Mutations in an antibody Fv designed against acyl carrier protein

The target is acyl carrier protein from Lactobacillales.

Target sequence: MQSIKEMIIELLGNDLAIIEEDIEFDTDLTIYGLDSLNVILLIINIEKKYNITFMDENLSLENFSTIRNIFRIIEGELNNDLLH

Starting Fv, numbered sequentially along each chain: VH: EVQLVQSGAEVKKPGASVKVSCKASGYNFTILTMYWVRQAPGQGLEWIGEIFILENVANFNEKFKSRATLTVDTSTSTAYLELSSLRSEDTAVYYCARPYNEDYWGQGTLVTVSS VL: DIQMTQSPSSLSASVGDRVTITCKASQNVANWLAWFQQKPGKAPKGLIYSAKTLQSGVPSRFSGSGSGTDFTLTISSLQPEDFATYYCQQYFKMPDTFGQGTKVEIK

Folding the sequences together gives this model.
């Protein structure tokens, strides 16, 4: 399965020469071109990878602006699924 | 019931290594990050690092990055902190903990480093 | 690293008093701040996360406020079981950092 970091590099790297060592886990991805439009593609790919559907209130650009935040929101969704 | 049960107290000499275990039960171990925090005697709390178990990714406080290793064994629901090249300043209670929004802490493991 | 500075370092108060503890971050941490209680010989216990959100099972006399760099933990009516040391923690930027603690003593 493709890692979250690989998805981000593929999503953003088409227009920029981004390499793996440019991106740390708390790097602000909006500096590398993540925006309100292309974050939707990232969200879709994450939902497919983990077989989840994010709640509407969790679909903010801020929640997806770093790899660390992405991990946090995935955890929250998966943990909520287990509770019901 | 959520439980995080840590291994027992350890006494080590300078230059040795220690491996602290944290056995989890009562929740899905693989989906929540595990934090590691320490507290020296009479002192405050210091974040060591975290492991995002789903992706097997560890992040460290730079202070510990060269000496610390975080691993998990998903078959036993156990997380491990290994700290090498121990010094007397590493004497502390070491805690495993779940993230801030799912707060739960292990009972702590005292590691004493003395010559 | 983001430094977290708590005030006061210690205080004494009577049962029923309103107690306020402050935490100041050296740079913006948005609302990514937690408060913990620790009693002697025990592990810390989370009270508040996201600056203002009360942990499940925590009494409603505890509340959090603030954002950015200035944060406050308030105990509206101090109880005997609230004798403890209180810590703030930012988890906005690695490394996560804690305040130095505030010891609350019951007079």
């Amino acid at each position: 399965m493709q890692s979250i970091k690989e998805m981000i590099i593929e999503l953003l790297g088409n227009d920029l020469a981004i390499i793996e060592e440019d991106i740390e886990f708390d790097t602000d991805l909006t500096i590398y071109g993540l925006d309100s439009l292309n974050v939707i593609l990232l969200i879709i790919n994450i939902e497919k990878k983990y077989n989840i559907t994010f709640m509407d209130e969790n679909l903010s650009l801020e929640n997806f602006s770093t790899i660390r935040n992405i991990f946090r929101i995935i955890e929250g969704e998966l943990n909520n699924d287990l509770l019901h | 019931e959520v439980q995080l049960v840590q291994s027992g107290a350890e006494v080590k000499k300078p230059g040795a290594s220690v491996k602290v275990s944290c056995k989890a039960s009562g929740y899905n171990f693989t989906i929540l990050t595990m934090y590691w925090v320490r507290q020296a005697p009479g002192q405050g709390l210091e974040w060591i690092g975290e492991i995002f178990i789903l992706e097997n990714v560890a992040n460290f406080n730079e202070k510990f990055k060269s000496r610390a290793t975080l691993t998990v064994d998903t078959s036993t629901s156990t997380a491990y902190l290994e700290l090498s090249s121990l010094r007397s300043e590493d004497t502390a209670v070491y805690y495993c903990a779940r993230p801030y929004n799912e707060d739960y802490w292990g009972q702590g493991t005292l590691v004493t480093v003395s010559s | 690293d983001i430094q977290m500075t708590q005030s006061p370092s210690s205080l004494s108060a009577s049962v029923g008093d309103r107690v306020t503890i402050t935490c100041k971050a050296s740079q913006n941490v948005a609302n990514w701040l937690a408060w913990f209680q620790q009693k002697p010989g025990k592990a810390p216990k989370g009270l508040i996360y996201s600056a203002k959100t009360l942990q499940s099972g925590v009494p409603s006399r505890f509340s959090g406020s603030g954002s950015g760099t200035d944060f406050t933990l308030t105990i509206s009516s101090l109880q005997p079981e609230d004798f403890a040391t209180y810590y703030c923690q930012q988890y906005f930027k690695m490394p996560d950092t804690f305040g130095q603690g505030t010891k609350v003593e019951i007079k």

All structures and binding outcomes described here are computed predictions rather than measurements.

1. The first trial makes VH Ile31Tyr in CDR-H1, where isoleucine rests against target Leu78, Asn79 and Leu82. The predicted effect is neutral, and the starting design remains the incumbent. Tyrosine keeps Leu78 and forms a backbone hydrogen bond to Asn79, but it leaves Leu82, and VH Glu102 loses its bond to Asn79. These changes may cancel.

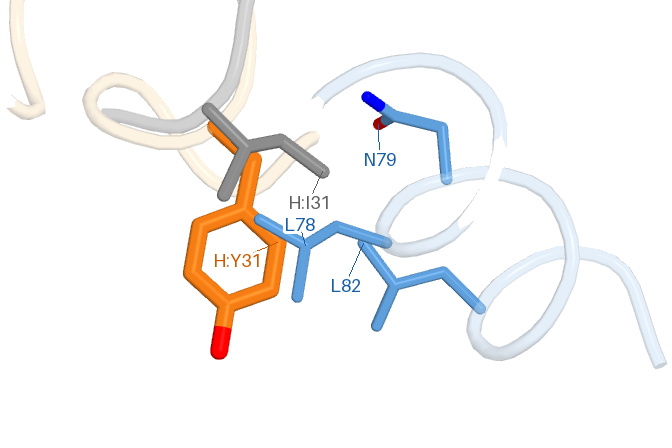
VH Ile31Tyr beside target Leu78, Asn79 and Leu82, with the old side chain gray, the new one orange and target residues blue. Throughout, dashed lines are the polar contacts of just the one model drawn; some don't hold up in repeat predictions, and the text doesn't count them.

2. VH Ile31His replaces the same isoleucine, with its contacts to target Leu78, Asn79 and Leu82. The mutation is predicted to improve binding and enters the incumbent. Histidine gains and loses the same contacts as tyrosine, so these do not explain its advantage. A smaller polar ring may sit more easily beside Asn79.

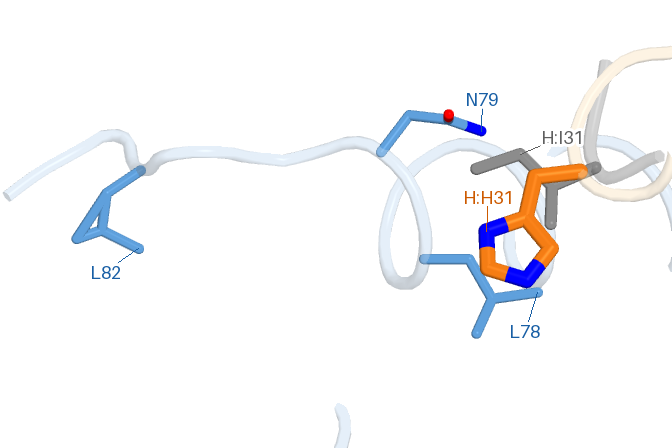
VH Ile31His with target Leu78, Asn79 and Leu82.

3. VL Met94Tyr alters a CDR-L3 residue that touches target Asp26 and Arg68 and makes a backbone hydrogen bond to Asp26. The predicted effect is positive, and the mutation is carried forward. Tyrosine preserves these contacts and reaches target Phe25, while hydrogen bonds elsewhere rearrange. A hydroxyl-bearing side chain may suit this charged patch better than methionine does.

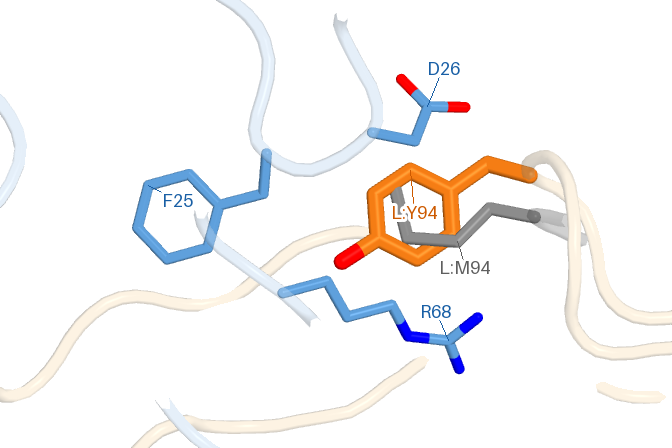
VL Met94Tyr with target Phe25, Asp26 and Arg68.

4. This trial combines VH Tyr100Pro/VL Asp96Tyr. The CDR-H3 tyrosine lies against target Arg72, and the CDR-L3 aspartate forms a salt bridge with target Arg68. The pair is predicted to impair binding severely and is discarded. Proline makes no stable contact, and the new tyrosine touches Arg68 without offering a countercharge. Either loss could be responsible.

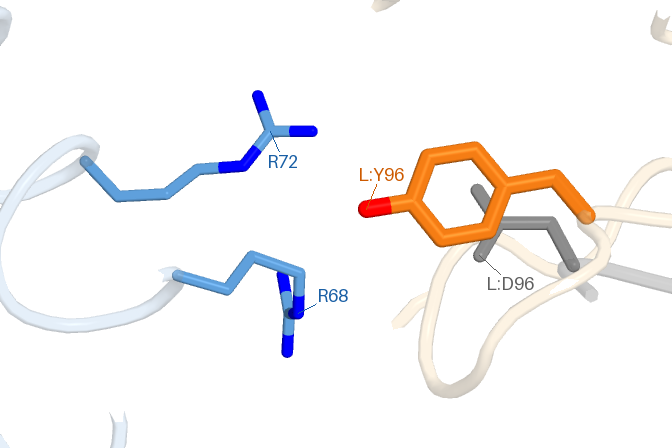
VL Asp96Tyr with target Arg68 and Arg72.

5. VL Tyr94Ser removes the ring that contacts target Phe25, Asp26 and Arg68. Predicted binding is essentially unchanged, so tyrosine stays. Serine gives up Phe25 but retains the backbone bond to Asp26 and adds side-chain hydrogen bonds to Asp26 and Arg68. Polar contacts apparently can substitute for the ring's packing.

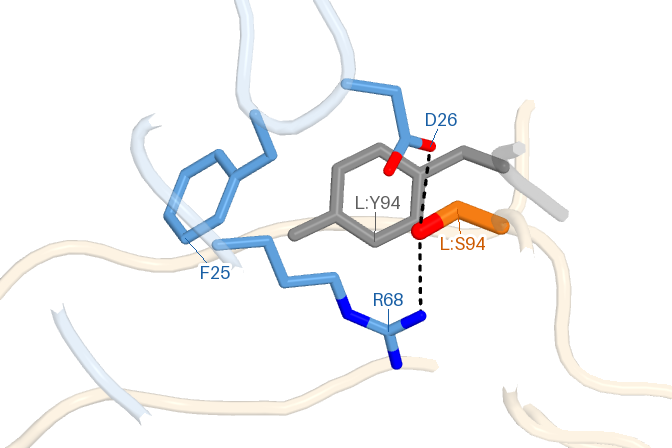
VL Tyr94Ser with target Phe25, Asp26 and Arg68.

6. VH Glu50Asp shortens a CDR-H2 side chain that forms salt bridges with target Arg68 and Arg72. Here the predicted effect is negative, and glutamate is retained. Aspartate pairs only with Arg68, and VH Thr33 also loses Arg72. Since the charge is conserved, the shorter reach is a plausible cause.

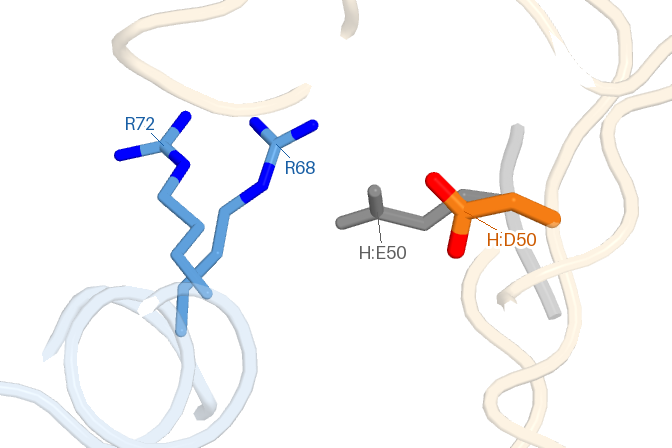
VH Glu50Asp with target Arg68 and Arg72.

7. In VH Phe52Ile/VL Asp96Glu, the CDR-H2 phenylalanine initially touches target Phe25, Arg68 and Phe71, while the aspartate pairs with Arg68. The predicted effect is negligible, and neither mutation is kept. Isoleucine still meets both target phenylalanines, and glutamate maintains the salt bridge, although VH Glu50 loses its own to Arg68. Conserving hydrophobicity at one site and charge at the other may suffice.

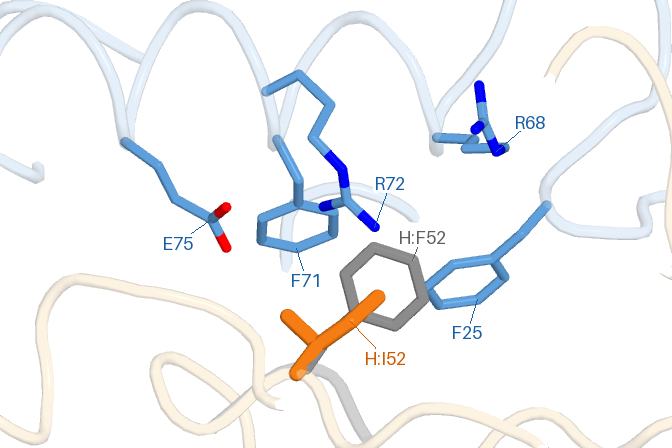
VH Phe52Ile with target Phe25, Arg68, Phe71, Arg72 and Glu75.

8. VH Leu32Asn places an amide in CDR-H1, where leucine contacts target Glu75 and Asn79. No appreciable change in binding is predicted, and the incumbent stands. Asparagine hydrogen-bonds to Asn79, perhaps offsetting the lost packing. Target Arg72 meanwhile exchanges VH Thr33 and Glu50 for VL Tyr91, which suggests that its partners are replaceable.

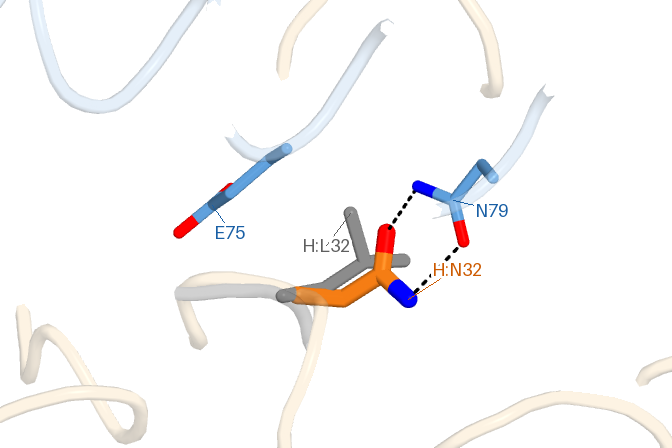
VH Leu32Asn with target Glu75 and Asn79.

9. VL Phe92Tyr adds a hydroxyl to a CDR-L3 residue that only grazes target Asp26. The predicted effect is neutral, and phenylalanine remains. Tyrosine is equally peripheral, so its hydroxyl probably finds no useful partner.

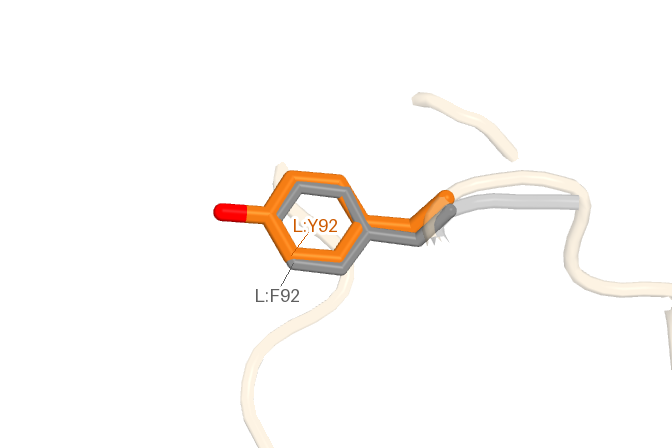
VL Phe92Tyr, with no target residue near enough to be drawn.

10. VL Tyr94Trp enlarges the ring lying against target Phe25, Asp26 and Arg68. The predicted effect is strongly negative, and the mutation is rejected. Tryptophan touches the same residues, but the backbone bond to Asp26 disappears and the Fv shifts on the target. The bulkier indole may prevent the loop from seating closely.

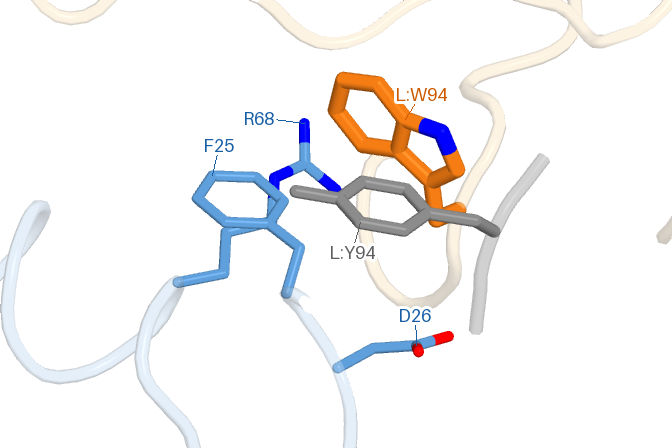
VL Tyr94Trp with target Phe25, Asp26 and Arg68.

11. VH Leu32Phe introduces a ring in place of the leucine touching target Glu75 and Asn79. This is predicted to impair binding, so leucine stays. Phenylalanine keeps both contacts and adds target Leu82, while Arg72 changes partners much as in trial 8. The contacts do not explain the decline, though a large ring may fit less comfortably than leucine or asparagine.

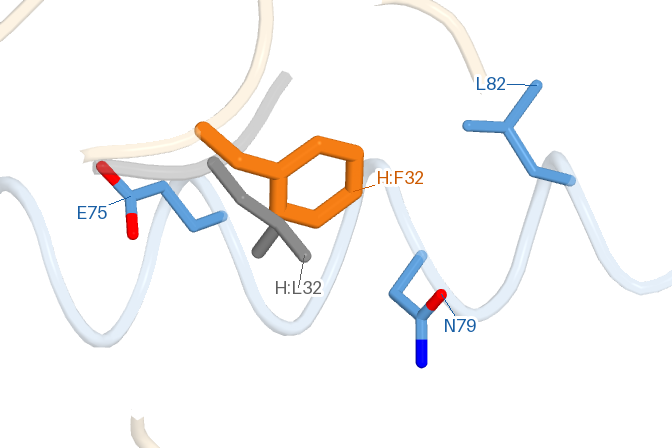
VH Leu32Phe with target Glu75, Asn79 and Leu82.

12. VL Asp96Gln neutralizes the aspartate paired with target Arg68. On its own, the mutation is predicted to impair binding greatly, and it is dropped. Glutamine leaves Arg68 and only brushes target Arg72, the Fv moves, and VH Glu50 also loses its bridge to Arg68. Because similarly sized glutamate is tolerated in trial 7, the missing negative charge is the likely cause.

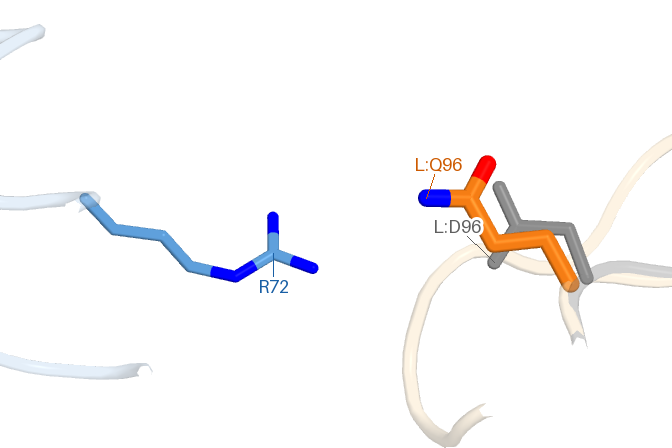
VL Asp96Gln with target Arg72, the old binder superimposed on the new pose.

13. VH Phe52Tyr/Glu102Tyr changes CDR-H2 and CDR-H3 together. Phenylalanine contacts target Phe25, Arg68 and Phe71, and glutamate, in the incumbent's current model, hydrogen-bonds to target Asn79. The predicted effect is positive, and both mutations join the incumbent. VH Tyr52 keeps Phe25 and Phe71. VH Tyr102 hydrogen-bonds to the backbone of target Glu75 and lies against Asn79, Leu82 and Leu83, while VH Arg98 gains a salt bridge with Glu75. Covering the leucines with a ring plausibly helps, but neither mutation is tested alone.

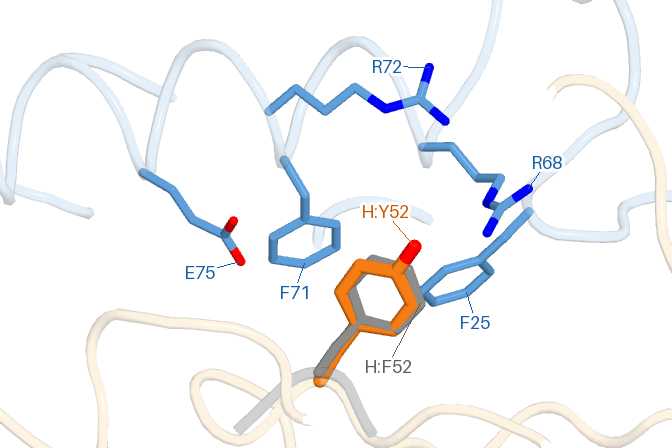
VH Phe52Tyr with target Phe25, Arg68, Phe71, Arg72 and Glu75.

14. The next trial applies VH Thr33Leu/VL Tyr94Asn. The CDR-H1 threonine hydrogen-bonds to target Glu75 through both backbone and side chain. The tyrosine contacts target Phe25, Asp26 and Arg68, now hydrogen-bonding to Arg68 as well as Asp26. A large negative effect is predicted, and the incumbent is unchanged. Leucine touches target Arg72 and Glu75 but retains only the backbone bond. Asparagine contacts just Asp26, exchanging the backbone bond for a side-chain one. Lost hydrogen bonds at either site could account for the result.

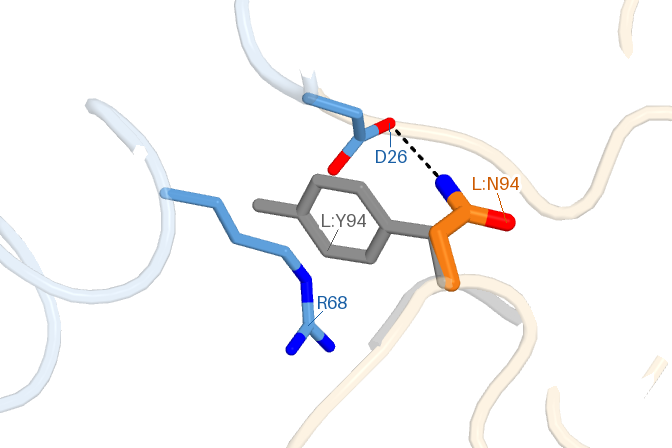
VL Tyr94Asn with target Asp26 and Arg68, the old binder superimposed on the new pose.

15. VL Tyr94Trp is tested in the updated incumbent, where tyrosine touches target Phe25 and hydrogen-bonds to Asp26 and Arg68. It is predicted to impair binding sharply and is not adopted. Tryptophan merely touches Asp26, with neither hydrogen bond preserved. As in trial 10, the indole appears too large for the site.

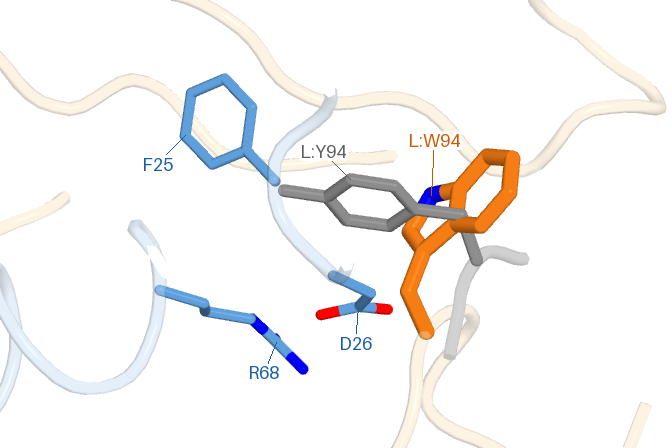
VL Tyr94Trp with target Phe25, Asp26 and Arg68.

The best design is the incumbent from trial 13, carrying VH Ile31His/Phe52Tyr/Glu102Tyr and VL Met94Tyr. Its interface is modelled with confidence, and its predicted binding is much improved over the start.

Final Fv: VH: EVQLVQSGAEVKKPGASVKVSCKASGYNFTHLTMYWVRQAPGQGLEWIGEIYILENVANFNEKFKSRATLTVDTSTSTAYLELSSLRSEDTAVYYCARPYNYDYWGQGTLVTVSS VL: DIQMTQSPSSLSASVGDRVTITCKASQNVANWLAWFQQKPGKAPKGLIYSAKTLQSGVPSRFSGSGSGTDFTLTISSLQPEDFATYYCQQYFKYPDTFGQGTKVEIK

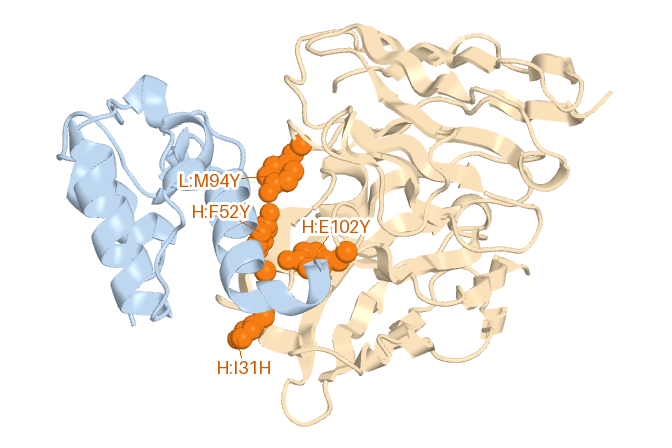
The final complex, with the target pale blue, the binder pale orange and the side chains that differ from the start as orange spheres.

Against this target, the predictions favor acidic side chains facing Arg68: a carboxylate at VL 96, and glutamate rather than aspartate at VH 50. At VL 94 they favor tyrosine, with serine about equal; both preserve the backbone bond to target Asp26. Target Phe25 and Phe71 accept a hydrophobic or aromatic partner at VH 52.

Along the target helix bearing Glu75, Leu78, Asn79, Leu82 and Leu83, the favored residues are histidine at VH 31, a modestly sized side chain at VH 32 and tyrosine at VH 102, the last supported only together with VH Tyr52. VH Thr33 and Arg98 supply polar partners for Glu75, although their individual contributions are not isolated. The predictions argue against neutralizing VL 96, shortening VH Glu50, and adding bulk as tryptophan at VL 94 or phenylalanine at VH 32.